# Reading a nanobody interface, mutant by mutant

The target is a DUF1311 domain-containing protein from Caulobacter sp. 602-2: MRLVRVAGLFLALFAFSYAEFASAQAVPRAEASSRPEGRCDQASSQAKTFSCYFELAATSRAEVQRAFDRSLESAMALDREFNAHPRAQGAPSASLVNRLKLSQTAWLQYSDAQCGLEGETSFGGSGTDILDAACRYRMNSNRLKELEAARQRLER

The starting binder is a 121-residue nanobody: QVQLQESGGGLVQAGGSLRLSCAASGTIDRIHATGWYRQAPGKEREFVAAIAKRGNTYYADSVKGRFTISRDNAKNTVYLQMNSLKPEDTAVYYCAVYNFSSDQNNEGEYWGQGTQVTVSS

The site is mostly helical. It includes the target's aromatic F50 and F54, basic R61 and R136, and acidic E55, D129 and D132. Numbering runs sequentially along each chain, with no antibody scheme.

Every structure and binding effect here is computed, not measured. Each mutant is made from, and compared with, the best design so far, called the template.

## CDR2 and the acidic patch

The binder's R54 forms salt bridges with target E120, D129 and D132, while its Y58 packs against A47 and F50 and hydrogen-bonds to D129 and the S126 backbone. Does R54Q+Y58N hurt or help binding?

Result: It hurts predicted binding badly. The model cannot place the binder with confidence. Losing both a charge and a ring probably removes an anchor, though their shares cannot be separated.

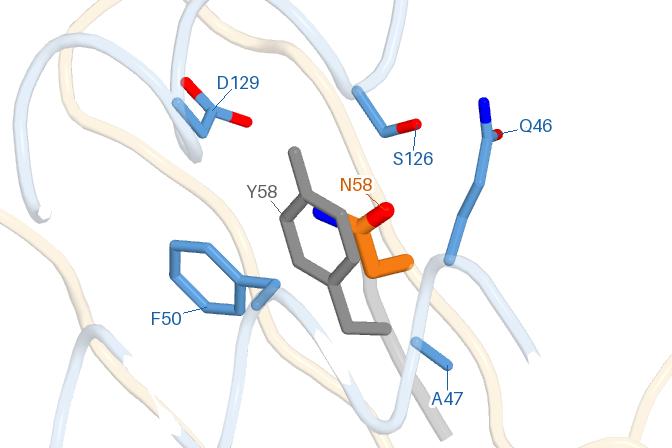
Y58N near target A47, F50, S126 and D129, with the old side chain gray, the new one orange and target residues blue. Only one of the repeated predictions is pictured each time, with dashes for its possible hydrogen bonds; some don't hold up in repeat predictions, and the text doesn't count them.

## CDR3 and the helix bearing F54

The binder's Y98 rests against target R61. Does the Y98F mutant lose affinity?

Result: No, it gains a great deal of predicted affinity and becomes the template. The pose shifts, putting F98 against target F54 and A58, while a salt bridge from binder R30 to target D112 disappears. Settling the ring on this nonpolar surface may matter more than removing the hydroxyl itself.

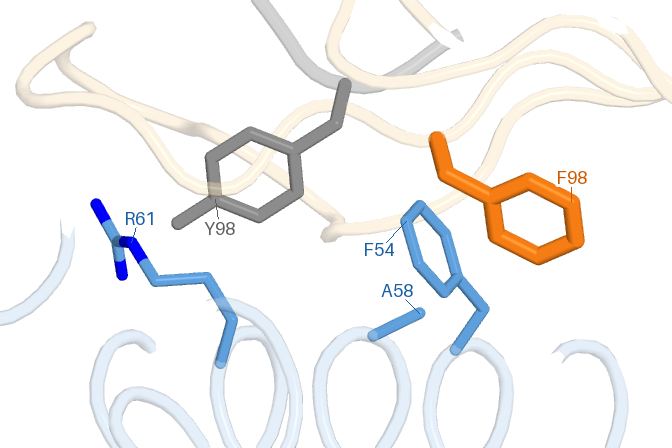
Y98F with target F54, A58 and R61.

The binder's N99 only grazes target R61. Does N99G give better affinity than the template has?

Result: No, much poorer predicted affinity. G99 makes no steady contact, the pose moves, and binder F47 and F100 lose packing on target F50 and F54, respectively. Glycine may loosen a loop that positions other side chains.

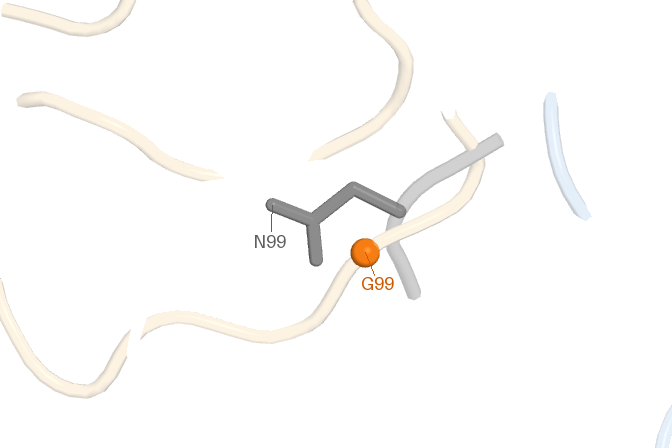
N99G, with no target residue close enough to draw.

The binder's E109 lies against target A58. Has binding improved in the E109R version?

Result: Yes, predicted binding has improved, and this is the new template. R109 keeps the A58 contact and adds a salt bridge to target E55. Replacing a like charge with an opposite one plausibly explains the gain.

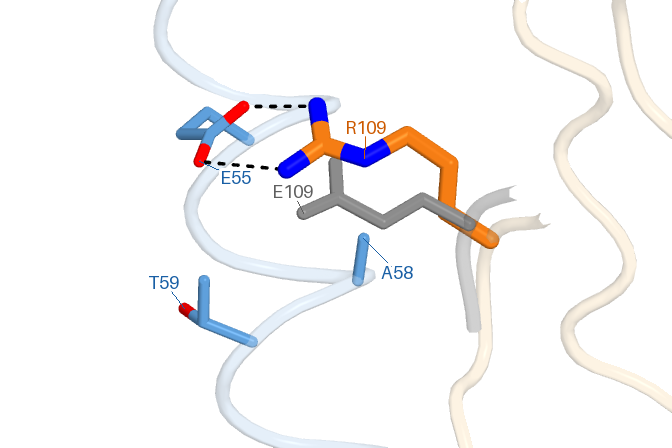
E109R with target E55, A58 and T59.

The binder's F100 packs against target F54, A57, A58 and R136, and its backbone hydrogen-bonds to R61. Imagine changing only this residue, with F100Q. How would affinity compare?

Result: Predicted affinity is lower. Q100 touches and hydrogen-bonds to R136 but loses the other contacts. A polar bond seems a poor exchange for broad nonpolar packing.

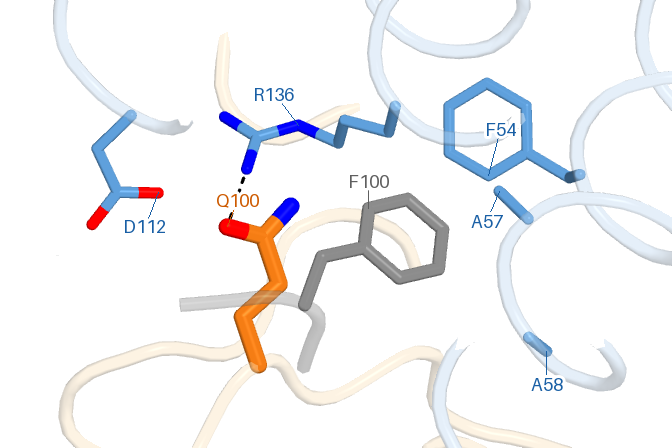
F100Q with target F54, A57, A58 and R136.

## CDR1

The binder's D29 has no lasting contact with the target. Is D29S a help, a hindrance or neither?

Result: Neither, by prediction, so the template stays. Serine also makes no steady contact, which probably explains the indifference.

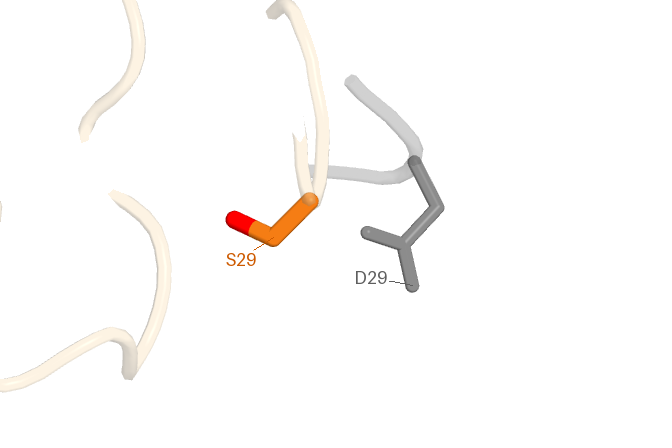
D29S, with no target residue within drawing range.

The binder's H32 leans on target R136. Does H32D hurt or help?

Result: Neither, in the model, and it is not kept. D32 merely brushes target F54 and forms no salt bridge with R136. The histidine contact appears dispensable.

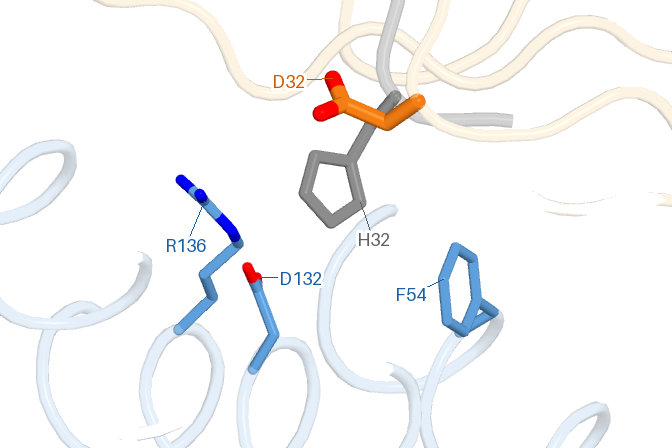
H32D with target F54, D132 and R136.

## Across the binding face

The binder's F98 sits on target F54 and A58. Does the F98P mutant lose affinity?

Result: Yes, predicted affinity falls sharply. Proline reaches only F54, and other binder residues lose their packing on target F50 and F54. Both the missing ring and a constrained backbone could contribute.

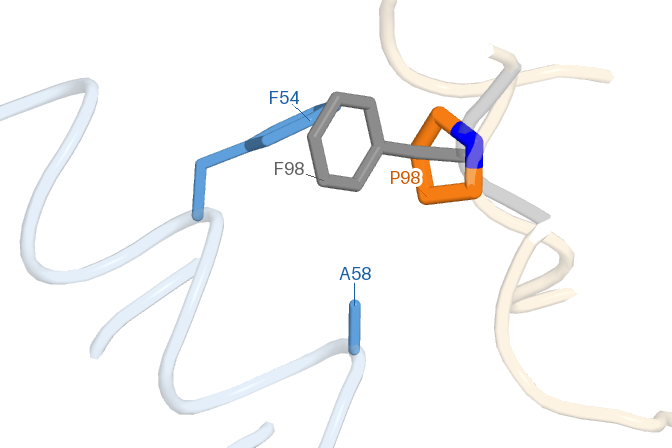
F98P with target F54 and A58.

The binder's Y59 scarcely reaches target A47. Does Y59F give better affinity?

Result: No, about equal predicted affinity, so it is set aside. F59 makes the same marginal contact, suggesting the hydroxyl adds little.

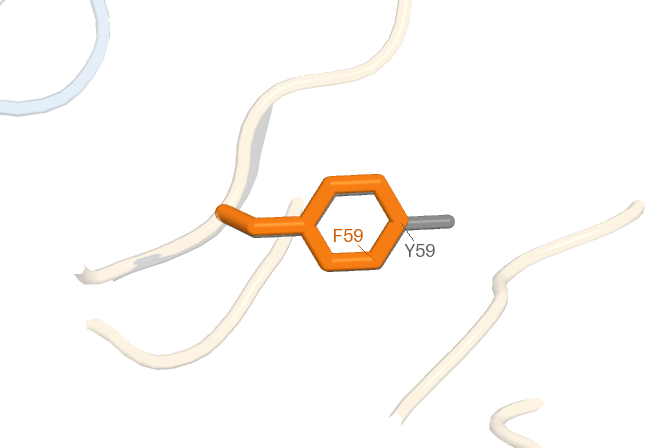
Y59F, with no target residue near enough to show.

The binder's N106 skims target A62 and Q65. Has binding improved with N106V?

Result: No, predicted binding is on a par, and the template stands. Valine packs against Q65, but this probably peripheral contact brings no clear benefit.

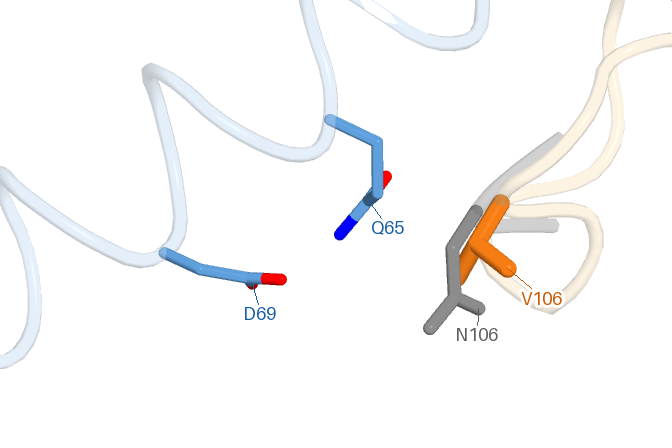
N106V with target Q65 and D69.

The binder's A50 touches target F50, and its Y58 contacts A47, F50, S126 and D129. How would a version carrying A50D+Y58K compare?

Result: Its predicted affinity is far lower. The binder adopts a different pose, with both new residues contacting the target's D41 to A47 stretch. Two charges probably suit the surface around F50 poorly, although neither is tested alone.

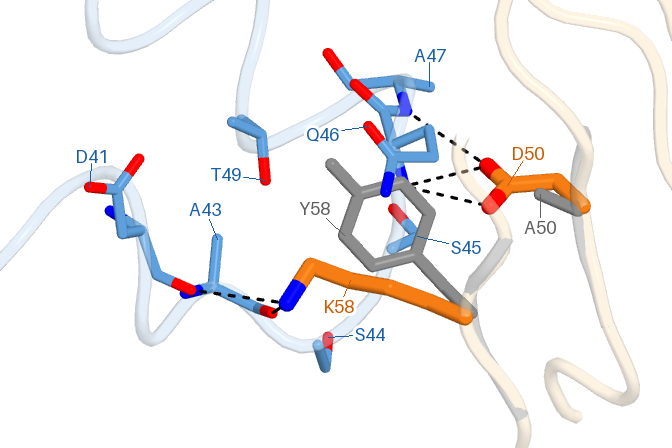
A50D+Y58K with target D41 and A43 to A47, the old binder laid onto the new pose.

The binder's H32 contacts target R136, and its G108 just reaches A58 and R61. Is H32W+G108V a help, a hindrance or neither?

Result: A predicted hindrance. W32 spreads over target F54, D132, A133 and R136, while V108 packs against A58 and R61. These added contacts do not explain the decline, and either mutation could be responsible.

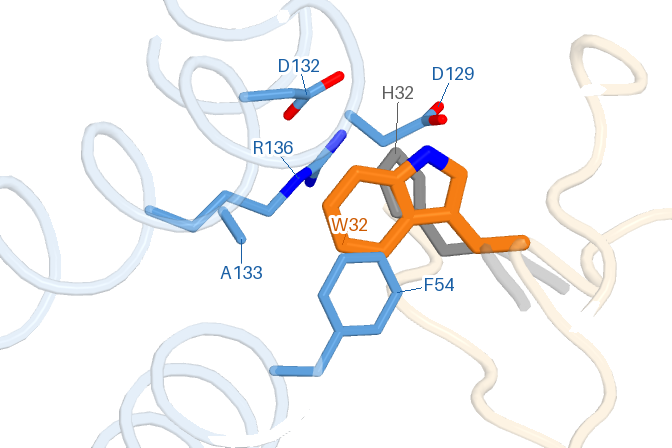
H32W with target F54, D132, A133 and R136.

The binder's Y59 lightly touches target A47, as its G108 does A58 and R61. Does Y59M+G108F hurt or help?

Result: Neither, as computed, and the pair is not kept. M59 stays marginal, while F108 lies against target R61, A62 and Q65. Position 108 apparently has room for bulk, without an evident reward.

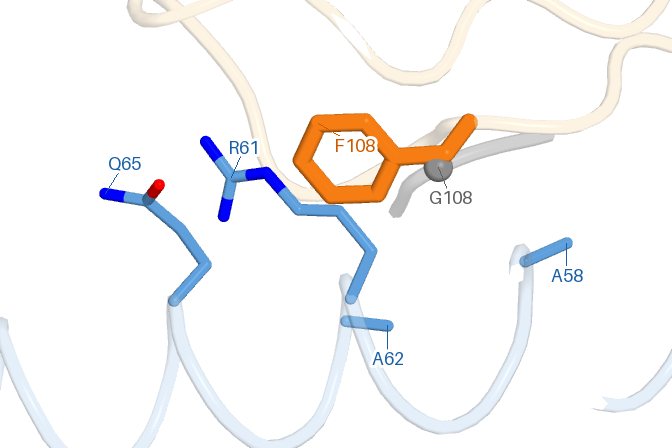
G108F with target A58, R61, A62 and Q65.

## Along CDR3

Consider again the binder's F98, against target F54 and A58. Does F98I lose affinity?

Result: Yes, a large predicted loss. Like proline, isoleucine keeps F54 but misses A58. Hydrophobicity alone seems insufficient without the reach and flat face of a ring.

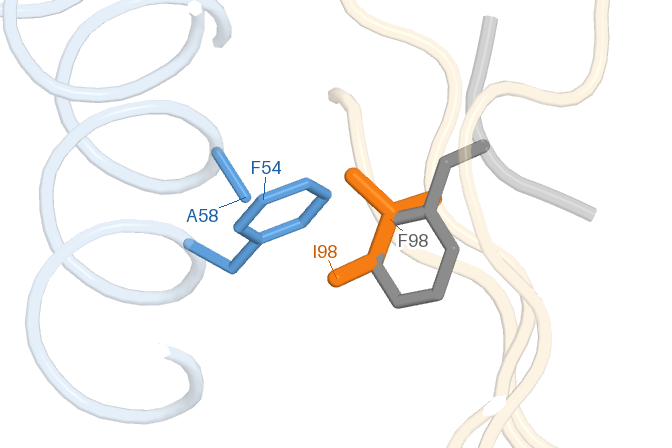
F98I with target F54 and A58.

The binder's S101 hydrogen-bonds to target D112, and its E107 makes glancing contact with A58 and A62. Does S101G+E107P give better affinity?

Result: Yes, better predicted affinity, and both mutations enter the template. The G101 backbone hydrogen-bonds to target R61, P107 packs against R61 and Q65, and binder Y37 gains a hydrogen bond to target S51. The loop may fit the helix better, but the credit belongs to the pair.

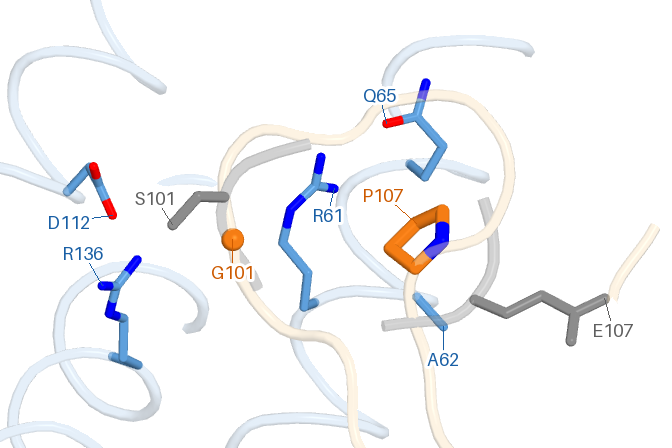
S101G+E107P with target R61, A62, Q65, D112 and R136.

The binder's F98 now touches target F54, E55 and A58. Has binding improved in the F98Y version?

Result: No, predicted binding is on a par, so F98 stays. Tyrosine makes the same three contacts. The earlier gain from Y98F therefore seems to depend on context: with the present pose and neighbors, either ring serves.

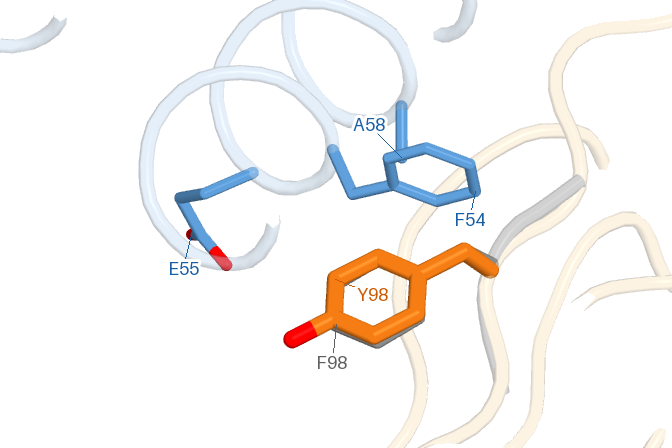
F98Y with target F54, E55 and A58.

## The whole interface

The best design carries Y98F+S101G+E107P+E109R. Its interface is modelled with confidence, and its predicted binding is far better than at the start.

Its sequence is: QVQLQESGGGLVQAGGSLRLSCAASGTIDRIHATGWYRQAPGKEREFVAAIAKRGNTYYADSVKGRFTISRDNAKNTVYLQMNSLKPEDTAVYYCAVFNFGSDQNNPGRYWGQGTQVTVSS

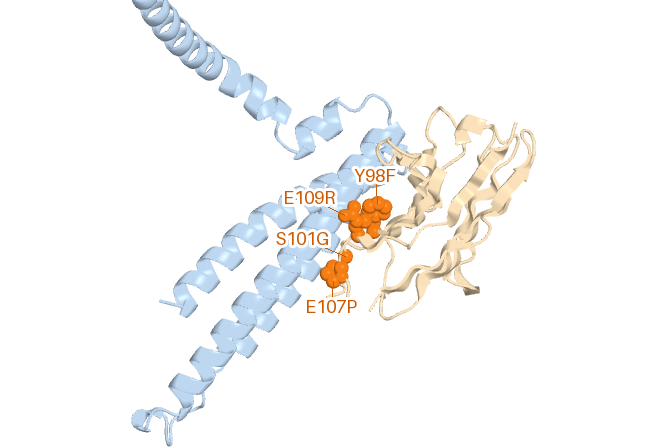
The final complex, with the target pale blue, the binder pale orange and side chains that differ from the start as orange spheres.

What does this target want from a binder? The predictions favor aromatic rings at binder positions 98 and 100, covering target F54 and A58, and arginine at 109, facing target E55. They favor retaining N99, probably for loop shape, and the G101 and P107 pair beside target R61.

In CDR2, they favor keeping the binder's R54 against target D129 and D132, and its Y58 and small A50 against target F50, though these positions were changed only in pairs. The substitutions tried at binder positions 29, 59 and 106, and H32D, make little predicted difference.

The predictions argue against nonaromatic residues at 98, glycine at 99, glutamine at 100, stripping CDR2 of its arginine and ring together, and paired charges beside target F50. They also give no reason to add bulk at 32 or 108 simply to touch more of the target.